A tyrosine near the C-terminus of a tetratricopeptide repeat protein from Bacteroidales marked one edge of a largely helical binding site, which mixed aromatic and aliphatic side chains with a polar patch. A nanobody (VHH) was mutated against this site in steps, each made on the running best. All structures and outcomes came from computational prediction, and none was checked by experiment.

Target sequence: MELISNMLNTDFQEKDKLYYMRGNLYSKKSDWHKAMNDYQKAIDLNAESPAVGARKVLLDILNFYNKDMYNQ

Starting nanobody, numbered sequentially along the chain: QVQLQESGGGLVQAGGSLRLSCAASGSTSDILHIGWYRQAPGKEREQVAGITNDGKIGYADSVKGRFTISRDNDTVYLQMNSLKPEDTAVYYCAAYVLDDSGGRPWSKYWGQGTQVTVSS

In the starting model, that tyrosine, target Y65, lay against binder H33, T52 and K56 and hydrogen-bonded to H33 and the CDR2 backbone. In CDR1, binder L32 rested on target S27 and K28, while Y96 and W106 of CDR3 covered target V57 and I61.

The first step combined I51M, P105M and W106L and was computed to be neutral. Binder residue 51 kept its backbone hydrogen bond to target Y65, while M105 only grazed target Y20. The leucine at 106 still met target A54 and V57 but gave up tryptophan's contact with I61 and hydrogen bond to Y39. The contacts did not explain why these losses were tolerated. The starting design remained the running best.

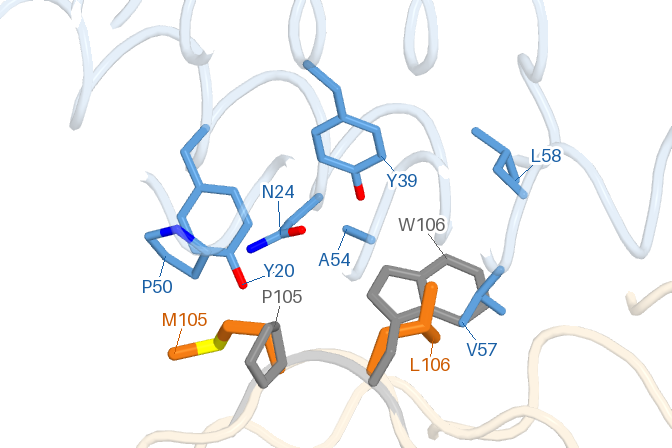
Binder W106L and P105M near target Y20, Y39, A54 and V57, with old side chains in gray, new ones in orange and target residues in blue. Dashes in these pictures mark polar contacts in a single prediction; the discussion ignores those that don't recur across predictions.

G50Y with G58R, both in CDR2, ranked worse and was dropped. Binder G50 had bonded to target Y65 through its backbone, and G58 had lightly brushed F64 and Y65. The mutant could not be placed reliably on the target, so crowding of these rings by the larger side chains was only a plausible inference.

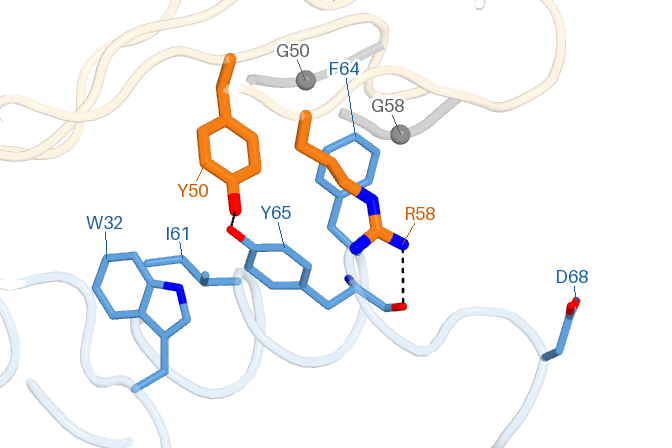
Binder G50Y and G58R near target W32, I61, F64 and Y65.

The next step, L32Y with G50S and G58N, was a predicted loss and was discarded. It put an aromatic ring where binder L32 had met target S27 and K28, and added side chains to both glycines near target Y65. With no dependable model of the complex, the cause remained open.

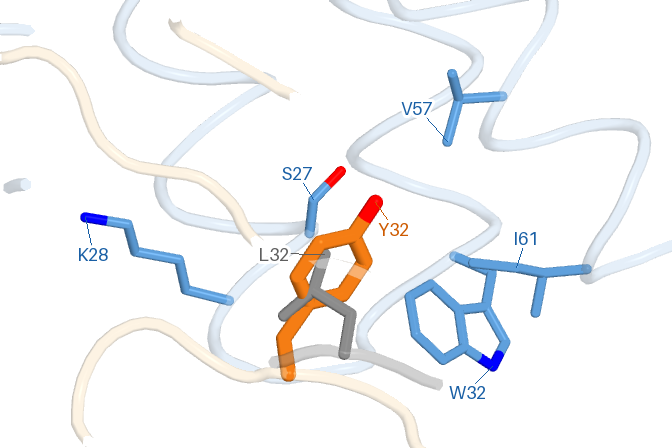
Binder L32Y near target S27, K28 and W32.

I51V and D54E together left the ranking, and the running best, unchanged. Binder V51 preserved the bond to target Y65, as suited an interaction made by the backbone. The longer glutamate at 54 reached target K29 as well as S30, and binder W106 picked up target S27, without evident benefit.

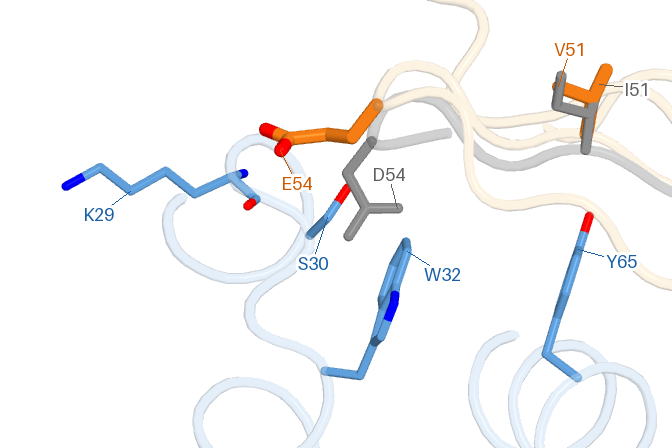
Binder D54E and I51V near target K29, S30, W32 and Y65.

L32G, G58S and Y96T were computed to be unfavorable as a set and were not kept. No binding geometry emerged with any certainty. Binder L32 had covered target S27 and K28, and binder Y96 had covered V57 and I61, so shrinking both probably removed useful nonpolar surface.

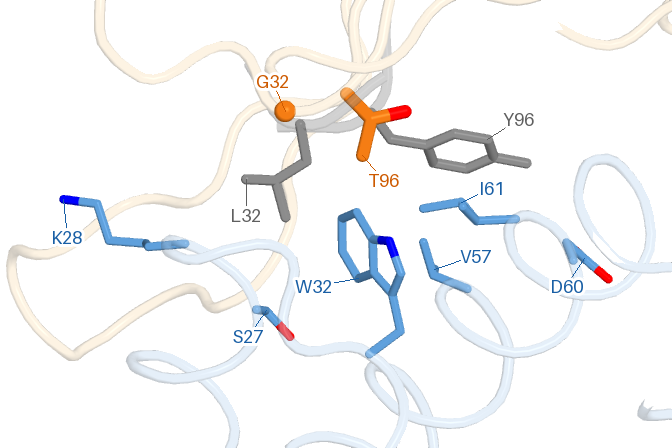
Binder Y96T and L32G near target S27, K28, V57 and I61.

Pairing L32A with W106Q was expected to hurt, and the starting design stayed in place. The position of the nanobody was again uncertain. Alanine may have been too short to reach target S27 and K28, and polar glutamine a poor substitute for an indole against target A54, V57 and I61.

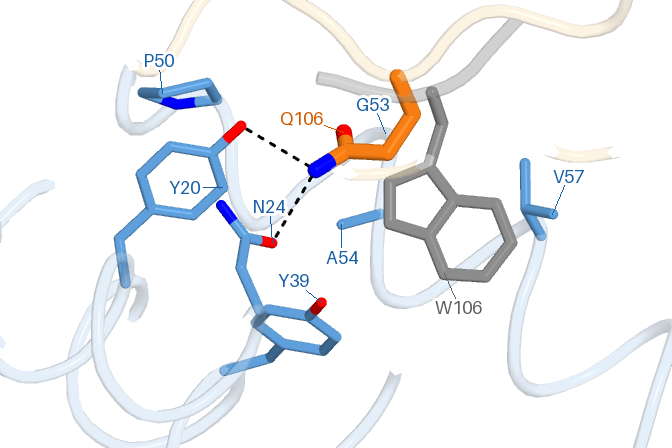
Binder W106Q near target Y20, Y39, A54 and V57.

T52L, L98V and G102P brought a large predicted gain and became the running best. In CDR2, L52 kept threonine's contacts with target W32 and Y65 and extended to I61, plausibly a better match for such hydrophobic neighbors. In CDR3, V98 stayed on target N24 and K28, while P102 settled on target M21, where glycine had made no lasting contact. Proline may also have stiffened the loop.

Nearby, binder N53 gained a hydrogen bond to the target S27 backbone and a contact with W32, and binder D54 bonded to that tryptophan, although binder W106 left target I61. The credit could not be divided among the three mutations.

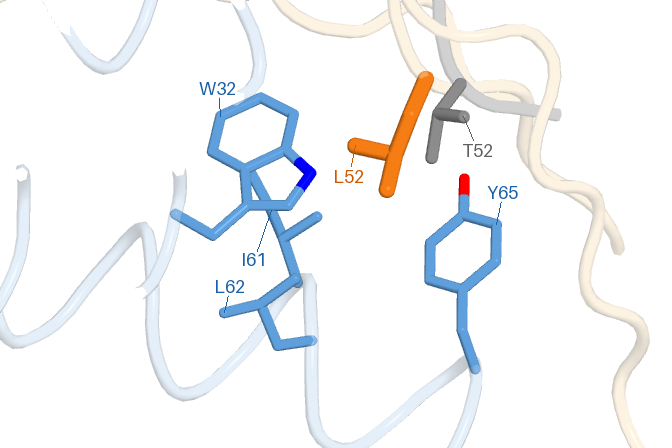
Binder T52L near target W32, I61, L62 and Y65.

D54E with G58P ranked worse and was set aside. Binder P58 sat more fully on target F64 and Y65, but E54 lost aspartate's hydrogen bond to target W32 and drew back from S30. The bonds from binder H33 to target Y65 and from binder N53 to the target S27 backbone also disappeared. Added packing apparently did not repay the disturbed polar network.

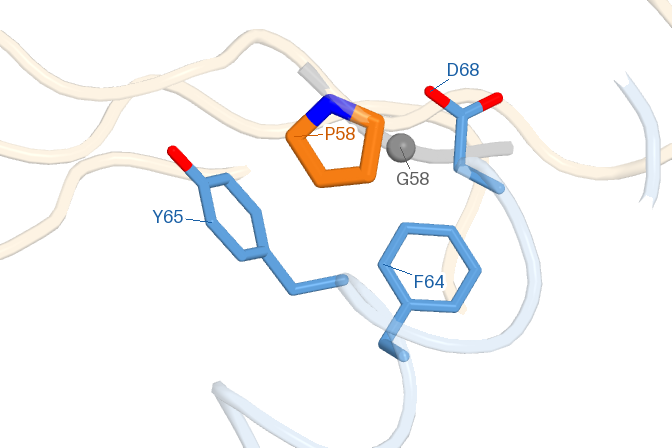
Binder G58P near target F64, Y65 and D68.

L32I with G58S was computed to be favorable, and both were carried forward. The β-branched isoleucine held target S27 and K28 and added W32. Serine lay against target F64 and Y65 and hydrogen-bonded to the F64 backbone, where glycine had scarcely made contact. Binder W106 gained target S27, while binder L52 lost target I61 and binder D54 lost its bond to target W32. G58S had earlier been part of a losing set, which suggested that its companions there were responsible.

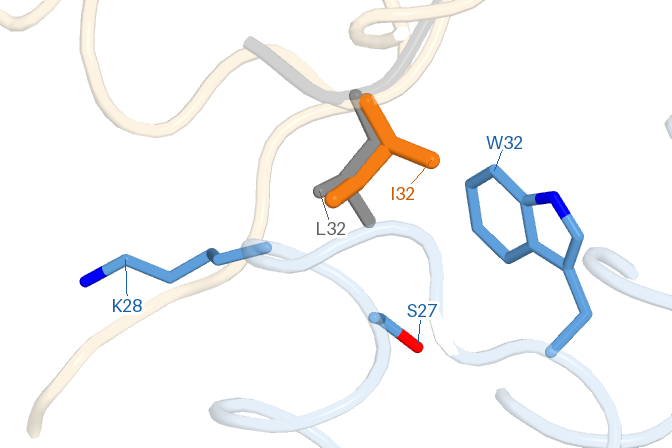
Binder L32I near target S27, K28 and W32.

S29R and Y59E made no appreciable computed difference and were not retained. Binder position 29 in CDR1 had no stable partner before or after, and position 59 in CDR2 only skimmed target F64. A new contact between framework A60 and target F64 did not move the ranking.

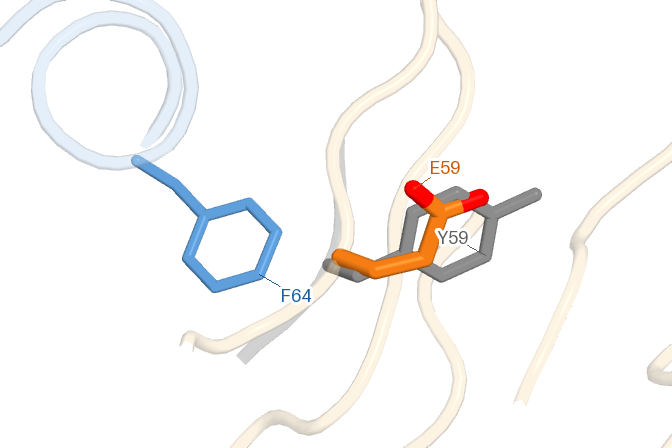
Binder Y59E near target F64.

The step combining L52T and Y96R produced a large predicted loss and was rejected. Binder T52 still touched target W32 and Y65, and R96 still lay on target V57 and I61, though it brought a charge to a nonpolar surface. Binder I32 lost target S27, and binder N53 lost the S27 bond and W32 contact that had appeared when L52 was introduced. A new backbone bond from binder D99 to target Y20 did not compensate. Either mutation could have been at fault.

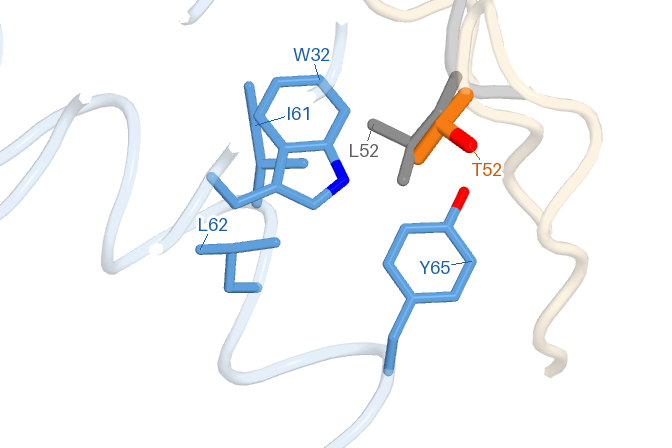
Binder L52T near target W32, I61, L62 and Y65.

With L52I, S58K and P105L, the design ranked far worse, and the running best stood. Binder K58 stayed against target F64 and Y65 but lacked serine's hydrogen bond, and binder I32 shifted from target S27 and W32 toward I61. These losses may have outweighed several gains, for binder I52 added target I61 and a backbone bond to Y65, and binder L105 closed on target P50.

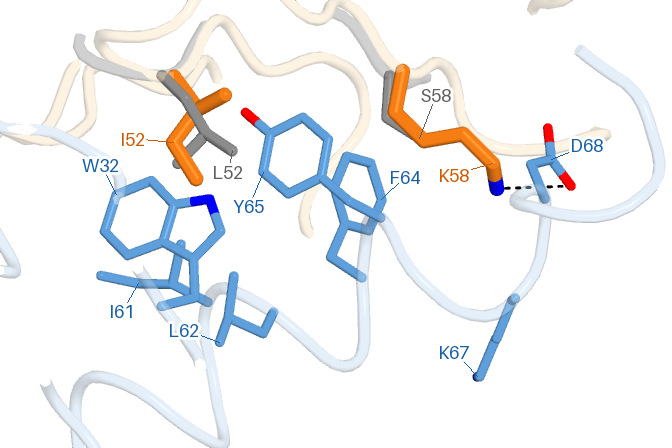
Binder L52I and S58K near target W32, I61, F64 and Y65.

I32R and G50R were computed to be strongly unfavorable and were abandoned. The prediction offered no trustworthy arrangement to inspect. Arginine at binder position 32 would presumably have faced the like charge of target K28, and at position 50 it may have found too little room beside target Y65.

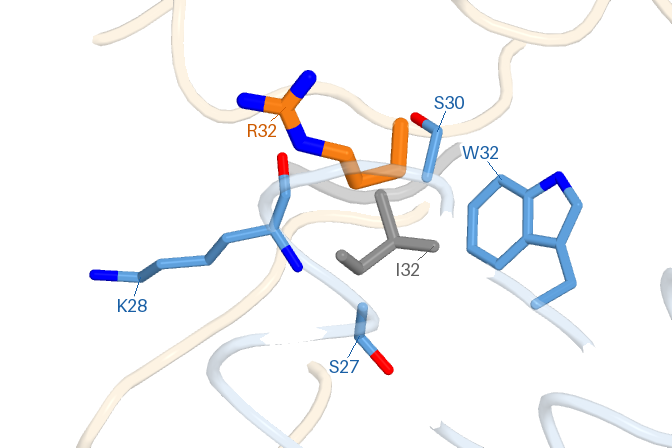
Binder I32R near target S27, K28, S30 and W32.

I51L with W106L was expected to hurt and was not adopted. The backbone bond from binder 51 to target Y65 survived, and binder D54 regained its bond to target W32. Binder W106, however, had by now spanned target S27, Y39, A54, V57 and L58 and bonded to N24, whereas leucine reached only A54. W106L had been tolerated in the first step, so its cost probably depended on the surrounding sequence and on how the tryptophan was seated.

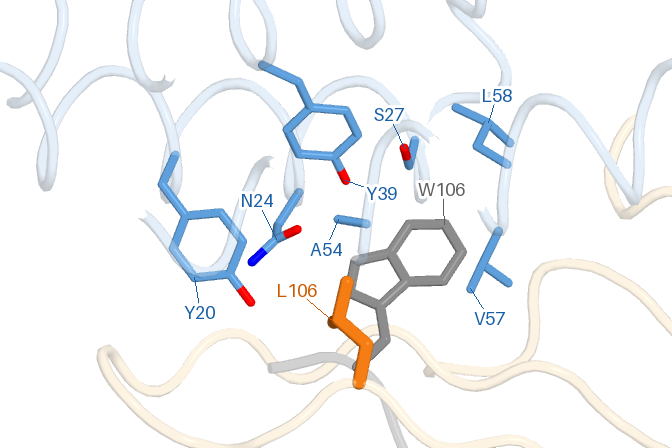
Binder W106L near target N24, S27, Y39, A54, V57 and L58.

Y59E and R104K ranked level with the running best and did not replace it. Binder 59 remained at the fringe of target F64, which framework A60 again met. In CDR3, residue 104 bonded to target Y20 through its backbone, and lysine did so just as arginine had.

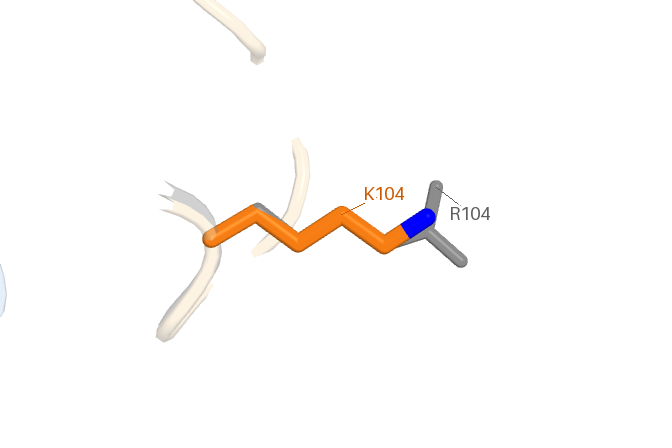
Binder R104K, with no target residue close enough to be drawn.

Y59L with D99G gave a predicted gain and became the running best. Binder L59 was as marginal to target F64 as the tyrosine had been. G99, however, formed a backbone hydrogen bond to target N24, which aspartate had hardly reached. Binder P102 gained target K17 and binder W106 gained target Y20, while the salt bridge from binder D100 to target K28 was lost. Glycine may have let CDR3 settle closer, although neither mutation was tested alone.

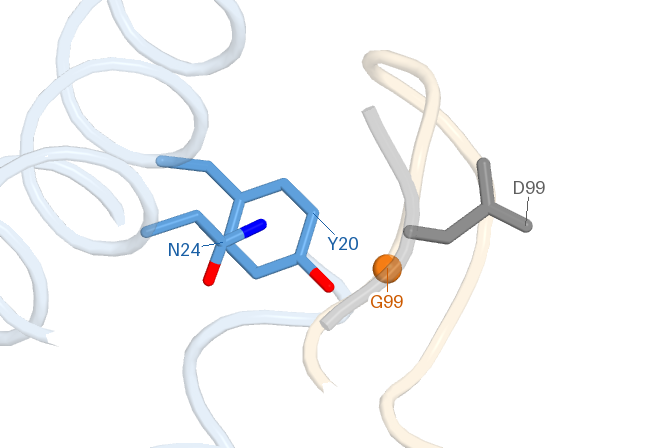
Binder D99G near target Y20 and N24.

I32F together with N53V was expected to hurt badly and was not taken up. Binder F32 kept target S27 and W32 but exchanged K28 for L58 and I61. Binder N53 had hydrogen-bonded to target S30 and the backbone of S27 and K28 while resting on W32, and valine, with no polar side-chain group, retained only glancing contact with that patch. Binder L52 also lost a backbone bond to target Y65, and binder W106 left target Y39. The missing asparagine network was a likely cause, though the bulky ring may have contributed.

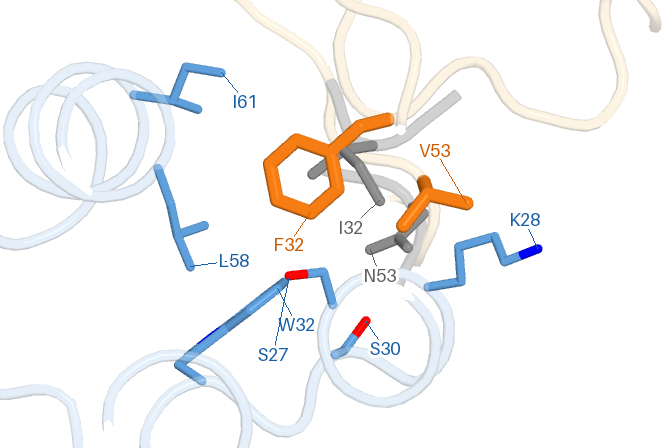
Binder I32F and N53V near target S27, K28, S30, W32, L58 and I61.

The overall best design carried L32I, T52L, G58S, Y59L, L98V, D99G and G102P. It ranked far better than the start, and its interface was predicted with confidence.

Final nanobody: QVQLQESGGGLVQAGGSLRLSCAASGSTSDIIHIGWYRQAPGKEREQVAGILNDGKISLADSVKGRFTISRDNDTVYLQMNSLKPEDTAVYYCAAYVVGDSPGRPWSKYWGQGTQVTVSS

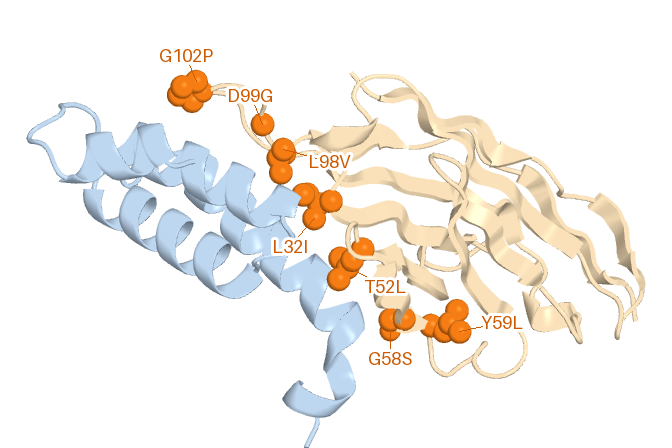
The whole final complex, with the target in pale blue, the binder in pale orange and side chains that differ from the start as orange spheres.

The predictions favored a binder that fitted closely around target W32, F64 and Y65. That meant medium aliphatic side chains at binder positions 32 and 52, best as isoleucine and leucine respectively, with H33 bonding to target Y65, glycine at 50, and a small serine at 58 reaching the target F64 backbone. Binder N53 supplied hydrogen bonds to the polar patch of target S27, K28 and S30. In CDR3, the favored design kept aromatic Y96 and W106 over the nonpolar surface around target V57, with G99 beside target N24 and P102 on target K17 and M21. Binder positions 29, 51, 59 and 104, which were peripheral or acted through the backbone, appeared more permissive.

The predictions disfavored combinations that made binder position 32 tiny, aromatic or charged, added a side chain at 50, put proline or a long basic residue at 58, or replaced L52, N53 or Y96. Shrinking W106 was also risky. Because mutations always arrived in groups, each of these preferences remained an inference.